Side-chain preferences of a nanobody modelled against a fungal dehydratase

The starting design is a 121-residue nanobody that sits on a helical face of 4a-hydroxytetrahydrobiopterin dehydratase from Dothideomycetes. All complexes here are modelled, and all binding outcomes are predictions drawn from them rather than measurements.

Target sequence: MQPKIATGEDENKVKSELEELVSSGWQLDKNEVQVAKTYHLASYRNVKFLSLEIMSRSQLKNHHPVLTTTVSSVTVHWTTHNPPGLTEKDTLMAKYCDNVAEIIGTVDPEESKKCGSAQSQI

Starting design: QVQLVESGGGLVQAGGSLRLSCAASGYTLDDAPAGWFRQAPGKEREGVAAMLPVFGYILYADSVKGRFTISRDKGKNTVYLQMDSLKPEDTATYYCAAIEPENGGSIDLHWGQGTQVTVSS

Structure prediction before any mutation:
């Protein structure tokens, strides 16, 4: 699969940054020319903290994601609309999201489900 | 050129106190998320406390709430961890971490070298 990189970008640099993001759990969606990741948090308070830090940085950089929250998770989508495609703005914001999430602390998505999956005494 | 240096670790008896310092050079901490982490031998590194500059939010691990306090001195460009009522289970290497302020695209997460805290019974 090849990402759609916006006109005017350093294609090799953006592709390299996207490969690093995929290795850290970001998913590339070629049909929507975006990257997305879901973070799982220990509490709704941490969901709020992560979301607010992302929104504050987005305002500073004038580059905005789609954010979807649940009681225990934050899903973040990055793409650029003008010109359309993936840009270094997307990859830098995605990296910021990963770094803030590490400071706040995330939980394994399987922690609440471990008793059912890991040792299902089948 | 961002550098974080922890200090203030040592040996202390259970019930005692220590104050850890994390001095930053190469940027100003007051504009970036920062936190304290610890790693005991044979265990994964875990978050202890975090300070988020947006709205001044502060987070603590449940195991340290009410005993540890994170704070910042902007004039000294330093983040602190005050550790009171220490327990043997608090024994670990303590690290600080902070996000580099963006100066042309860098937002790396930087780590200090660590400082040892040992709590004897």
């Amino acid at each position: 699969m090849q990402p759609k990189i916006a006109t005017g970008e350093d294609e090799n640099k953006v592709k390299s940054e996207l490969e690093e993001l995929v290795s850290s759990g970001w998913q590339l969606d070629k049909n929507e020319v975006q990257v997305a990741k879901t973070y799982h948090l220990a509490s709704y308070r941490n969901v709020k903290f992560l979301s607010l830090e992302i929104m504050s940085r987005s305002q500073l950089k004038n580059h905005h994601p789609v954010l979807t929250t649940t009681v225990s998770s934050v899903t973040v989508h990055w793409t650029t609309h003008n010109p359309p495609g993936l840009t270094e703005k997307d990859t830098l914001m995605a990296k910021y999201c990963d770094n803030v999430a590490e400071i706040i602390g995330t939980v394994d998505p399987e922690e609440s489900k471990k008793c059912g999956s890991a040792q299902s005494q089948i | 050129q961002v550098q974080l240096v922890e200090s203030g670790g040592g040996l202390v008896q259970a019930g005692g106190s220590l104050r850890l310092s994390c001095a930053a050079s190469g940027y100003t901490l007051d504009d970036a998320p920062a936190g304290w982490f610890r790693q005991a031998p044979g265990k994964e590194r875990e978050g202890v406390a975090a300070m988020l500059p947006v709205f001044g939010y502060i987070l603590y691990a449940d195991s340290v709430k009410g005993r540890f306090t994170i704070s910042r001195d902007k004039g000294k460009n330093t983040v602190y961890l005050q550790m009171d009522s220490l327990k043997p289970e608090d024994t670990a290497t303590y690290y600080c971490a902070a996000i580099e302020p963006e100066n042309g695209g860098s937002i790396d997460l930087h780590w200090g070298q660590g400082t040892q805290v040992t709590v004897s019974s």

Numbering is sequential along each chain, without an antibody scheme. The binder's CDR2 covers target Phe49, Leu52, Glu53 and Ile104. CDR3 lies along the target helix running from Leu92 to Ile103 and forms salt bridges with target Arg57, Lys61 and Lys95. From the framework, Phe37 touches target Ile103, while Arg45 and Trp111 meet target Glu102. Each trial is compared with the current lead, initially this design.

1. If G35D/L59G is engineered into the binder, the target is predicted to find it a far looser partner. Binder Gly35 in CDR1 originally grazes target Ile103, and binder Leu59 in CDR2 rests on target Phe49 and Ile104. The variant has no reliable pose. Placing a charge beside a hydrophobic patch and removing a side chain that covers it could each be costly. The starting design remains the current lead.

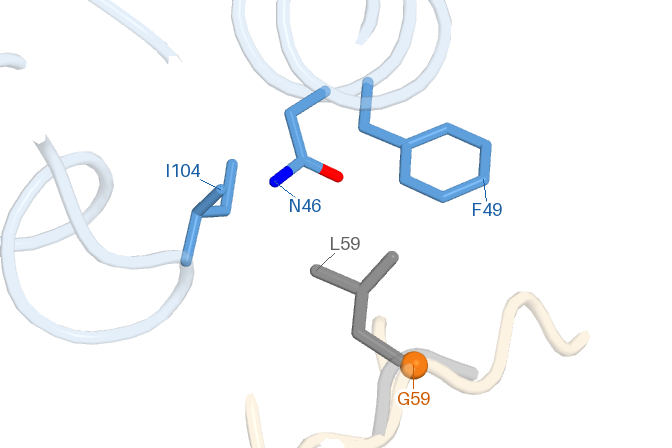
L59G, with the variant laid onto the earlier design's pose near target Asn46, Phe49 and Ile104; in close-ups the old side chain is gray, the new one orange and the target's residues blue. The close-ups each come from a single predicted structure, whose polar contacts are dashed; a bond that most other predictions lack is treated as absent in the text.

2. F55H seems not to matter for predicted binding, and is not kept. In CDR2, Phe55 leans on target Leu52, whereas histidine finds no lasting contact. Binder Glu102 also stops packing against target Lys61. Both contacts appear dispensable.

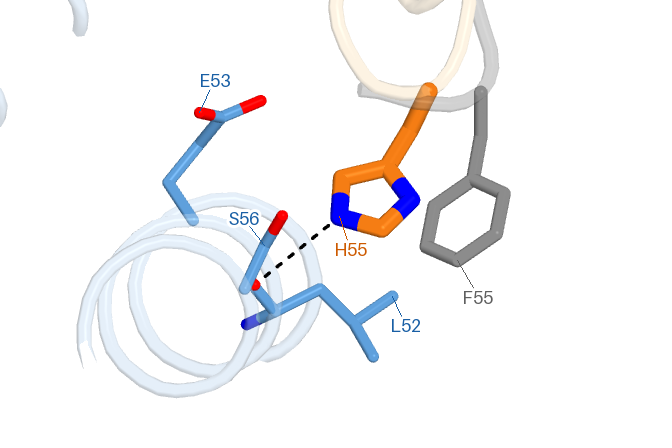
F55H beside target Leu52, Glu53 and Ser56.

3. For Y57H, predicted affinity goes up, and the variant becomes the current lead. Tyr57 in CDR2 spans target Phe49 and Leu52; histidine keeps only Phe49, and binder Phe55 also leaves target Leu52. The smaller ring may fit more comfortably, but the contacts alone do not explain the gain.

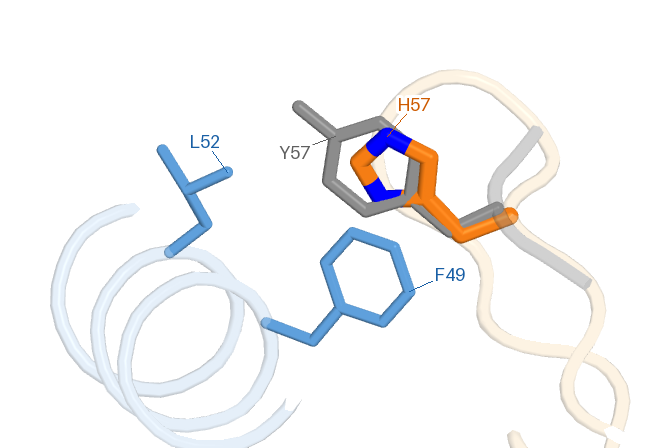
Y57H beside target Phe49 and Leu52.

4. Under I107Y, the modelled interface becomes stronger, and the swap is carried forward. Both CDR3 residues touch target Leu92 and Tyr96 and make a backbone hydrogen bond to target Asn99, but tyrosine trades packing on target Lys95 for Arg57. Binder Ser106 gains a backbone hydrogen bond to Lys95, while binder Glu102 loses its salt bridge to Arg57. A long ring with a polar tip plausibly suits a site where hydrophobic and basic side chains meet.

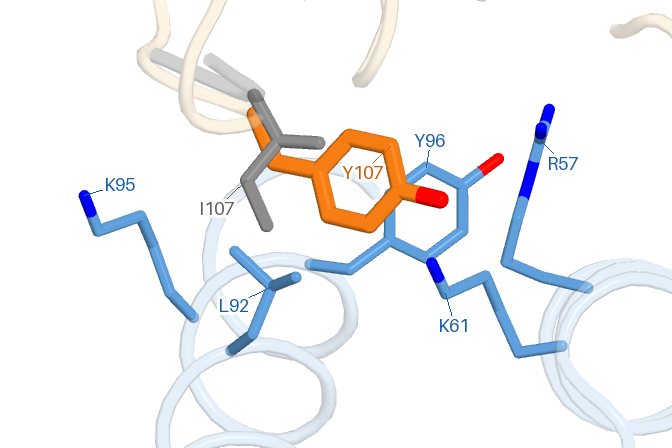
I107Y among target Arg57, Lys61, Leu92, Lys95 and Tyr96.

5. From what the model says, P101I/L109I likely enhances binding, and both CDR3 swaps join the current lead. Pro101 has no stable contact, whereas isoleucine lies against target Arg57, presumably along its aliphatic stem. At binder position 109, isoleucine retains target Asn99 and Ile103 but releases target Glu102. Binder Tyr107 now reaches target Lys61, and binder Glu102 loses its salt bridge there. Packing may serve these basic residues better than charge pairing, although neither swap can be credited alone.

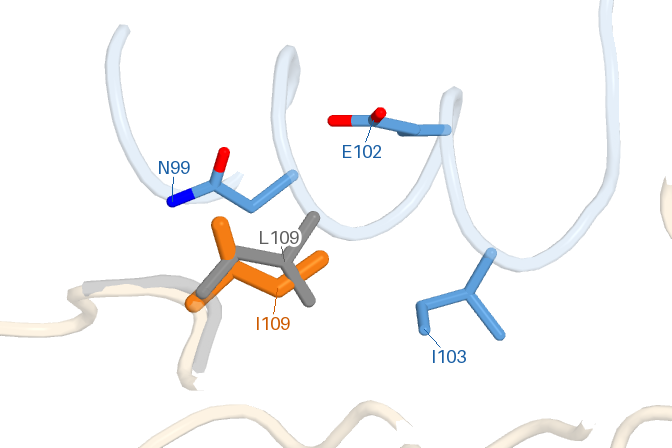
L109I beside target Asn99, Glu102 and Ile103.

6. Introduced into the binder, L59Q/Y107I gives a predicted affinity that is severely compromised, so the current lead stands. Gln59 hydrogen-bonds to the backbone of target Ile104 but gives up leucine's packing on that residue and on target Phe49. Restoring Ile107 forfeits target Arg57 and Lys61. Binder Leu52 also leaves Phe49, and the Ser106 hydrogen bond disappears, though binder Phe55 regains target Leu52. Trial 4 suggests that the reversion contributes, and uncovering the hydrophobic patch probably adds to the loss.

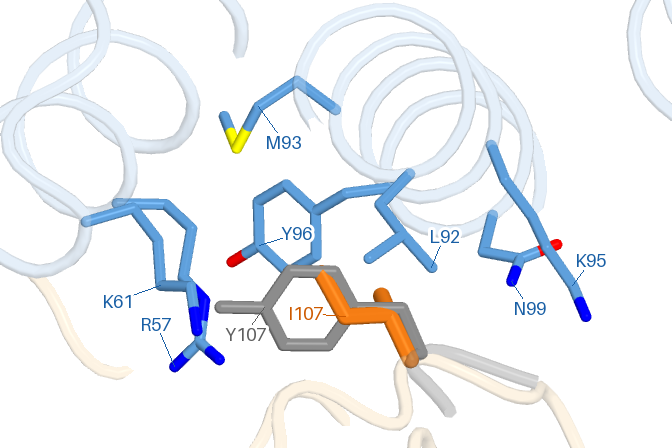
Y107I among target Arg57, Lys61, Leu92, Met93, Lys95, Tyr96 and Asn99.

7. If L52K/V54Y is built into CDR2, the target is expected to find the binder a looser partner, and the pair is dropped. Lys52 forms a salt bridge with target Glu53 but abandons leucine's contacts with target Phe49 and Ile104. Tyr54 makes no steady contact, losing valine's packing on target Leu52 and Glu53 and its backbone hydrogen bond to the latter. The salt bridge and a few new contacts elsewhere apparently cannot replace this close fit.

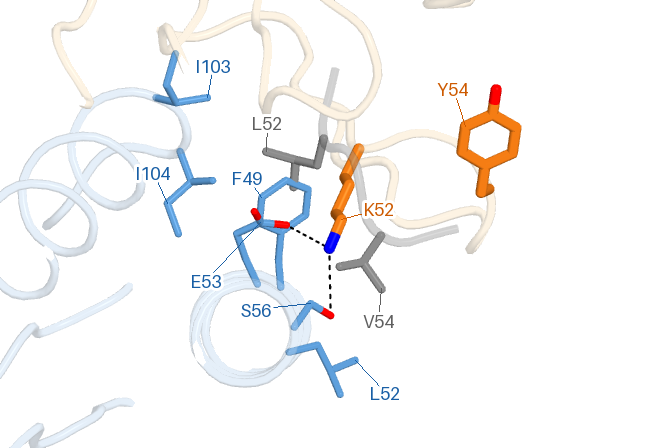
L52K/V54Y near target Phe49, Leu52, Glu53, Ser56, Ile103 and Ile104.

8. P53S/G105D appears to leave predicted binding much as it is, and is not retained. In CDR2, Ser53 replaces proline's packing on target Glu53 with a backbone hydrogen bond. In CDR3, Asp105 merely brushes target Leu92, as glycine does, and binder Gly104 gains a backbone hydrogen bond to target Lys61. Additional hydrogen bonds thus bring no evident net benefit here.

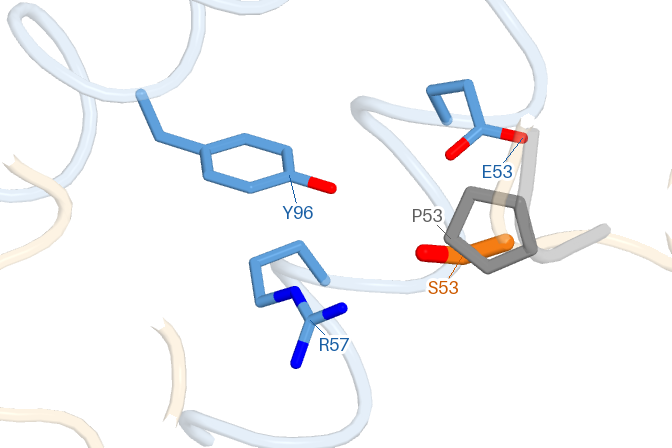
P53S near target Glu53, Arg57 and Tyr96.

9. For L52E/I109H, predicted affinity falls sharply, leaving the current lead in place. Binder Leu52 normally contacts target Phe49, Glu53 and Ile104, and binder Ile109 rests on target Asn99 and Ile103. The variant cannot be placed with confidence. Both swaps put polar groups against hydrophobic surface, and the glutamate may also repel Glu53, but their effects cannot be separated.

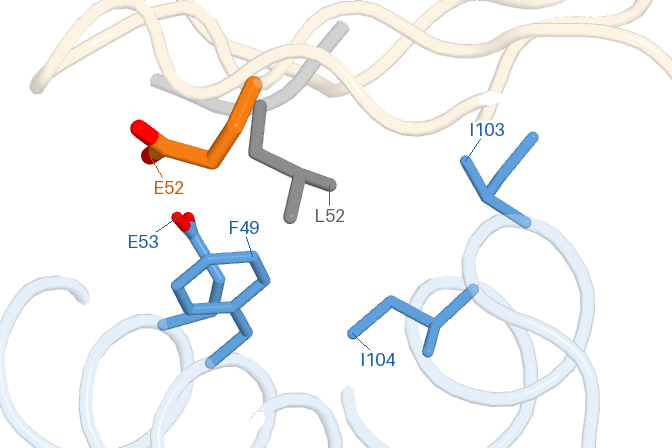
L52E, with the variant laid onto the earlier design's pose near target Phe49, Glu53, Ile103 and Ile104.

10. Under D108Y, the computed interface becomes weaker, and the swap is set aside. Asp108 in CDR3 forms a salt bridge with target Lys95, whereas tyrosine only skims Lys95 and target Asn99. Binder Tyr107 also slips off target Lys61. The lost charge pair is the likeliest cause.

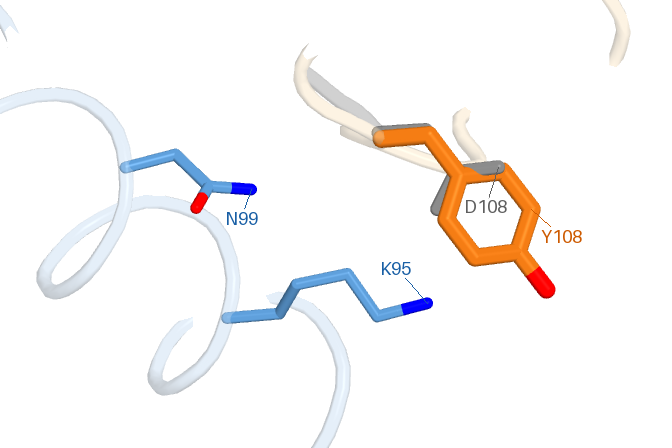
D108Y beside target Lys95 and Asn99.

11. According to the model, G105A likely has no effect on binding, and the current lead is unchanged. Binder Gly105 scarcely reaches target Leu92, and alanine adds only a faint touch on target Lys61. Together with trial 8, this suggests a tolerant position at the rim of the interface.

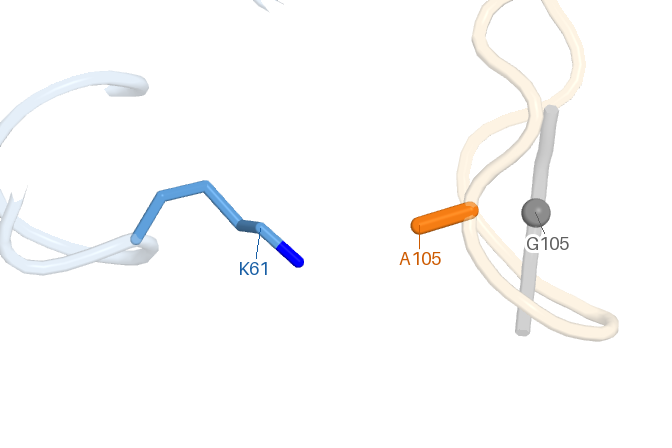
G105A near target Lys61.

12. Introduced together, L59S/I99F gives a much poorer predicted affinity and is not kept. Binder Leu59 covers target Phe49 and Ile104, while Ile99 in CDR3 nestles among target Tyr96, Asn99, Val100 and Ile103. No dependable pose emerges for the variant. Serine may be too small and polar for the first site, or phenylalanine too bulky for the second, or both.

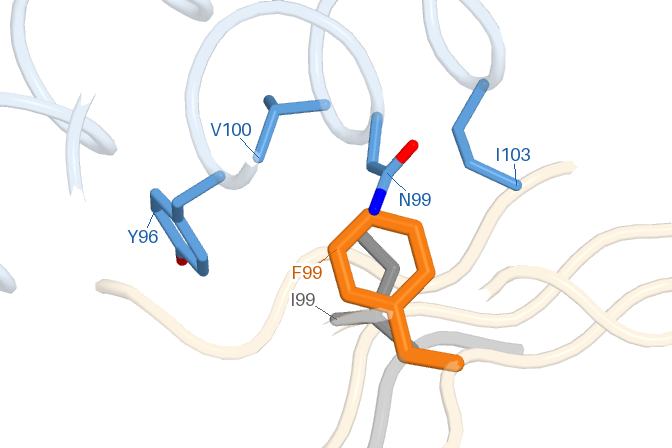
I99F with target Tyr96, Asn99, Val100 and Ile103.

13. If A97Y is engineered into the binder, the target is predicted to hold it far more loosely, so the current lead stands. Ala97, at the base of CDR3, only just reaches target Ile103, and tyrosine packs against it. However, binder Ser106 loses its hydrogen bond to target Lys95, and binder Tyr107 leaves target Lys61. The ring may crowd the loop's base and disturb its seating.

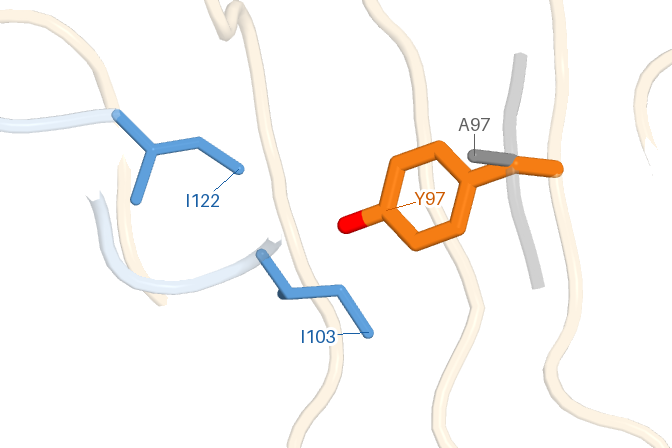
A97Y near target Ile103 and Ile122.

14. I99V seems to make little difference to predicted binding, and is not carried forward. Valine keeps target Tyr96 and Asn99 but no longer reaches target Val100 or Ile103. Binder Pro33 picks up Val100 and binder Ile109 touches target Glu102, while binder Tyr107 leaves target Lys61. Neighbouring residues seem able to compensate for a slightly smaller branched side chain.

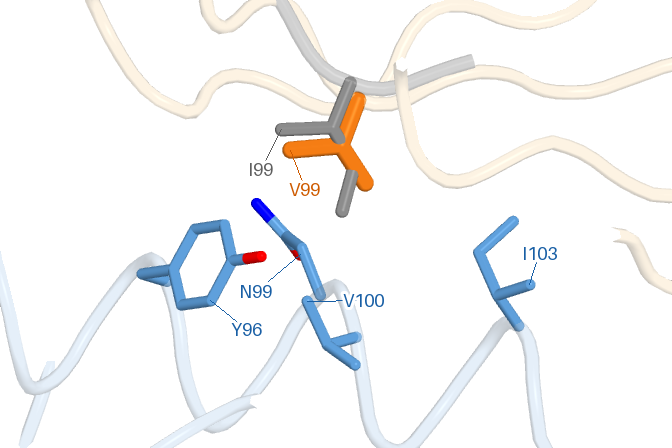
I99V among target Tyr96, Asn99, Val100 and Ile103.

15. For P33L/A50I, predicted affinity drops steeply, and the pair is discarded. In CDR1, leucine exchanges proline's contact with target Tyr96 for target Val100 and Ile103. In CDR2, Ile50 keeps alanine's contact with Ile103 and adds the target's terminal Ile122. Among other shifts, binder Arg45 loses its salt bridge to target Glu102, and binder Leu59 lifts off target Ile104. The combined bulk probably overfills the space around Ile103.

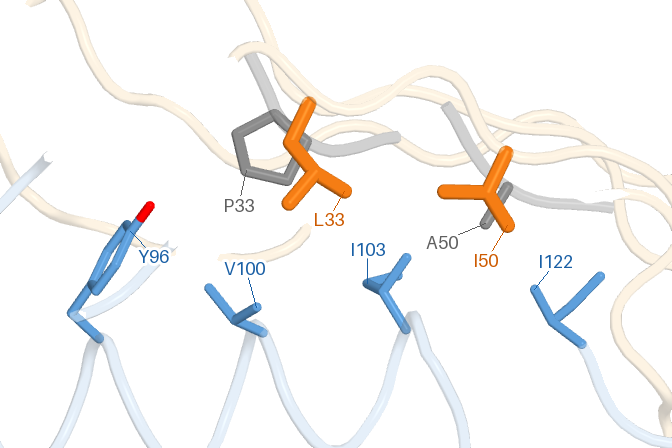
P33L/A50I near target Tyr96, Val100, Ile103 and Ile122.

The best design overall is the one from trial 5, carrying Y57H/P101I/I107Y/L109I. It is predicted to bind far better than the starting design, and its interface is modelled with confidence.

Final design: QVQLVESGGGLVQAGGSLRLSCAASGYTLDDAPAGWFRQAPGKEREGVAAMLPVFGHILYADSVKGRFTISRDKGKNTVYLQMDSLKPEDTATYYCAAIEIENGGSYDIHWGQGTQVTVSS

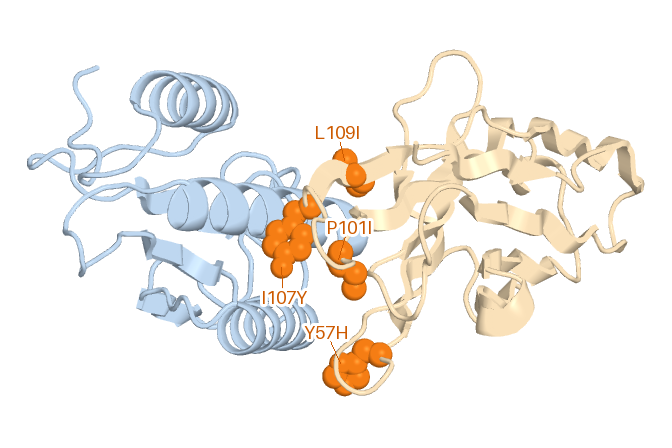
The whole final complex, with the target pale blue, the binder pale orange and the side chains that differ from the start as orange spheres.

For this target, the predictions favor closely fitted hydrophobic cover of Phe49, Ile103 and Ile104. The binder supplies it with leucines at 52 and 59 and isoleucines at 99 and 109, with valine tolerated at 99. Binder Val54 holds the backbone against target Glu53, and histidine is preferred to tyrosine at 57. In CDR3, the predictions favor tyrosine at 107, bridging target Arg57, Leu92 and Tyr96, and an acid at 108 to pair with target Lys95. Isoleucine at 101 is supported only in combination with Ile109. Binder positions 53, 55 and 105 appear more forgiving.

The predictions disfavor polar replacements at binder positions 52, 59 and 109, or stripping the side chain from 59, although all of these are tested only in pairs. They also disfavor added bulk around target Ile103, most clearly at binder position 97, where a new contact comes with a much poorer modelled complex.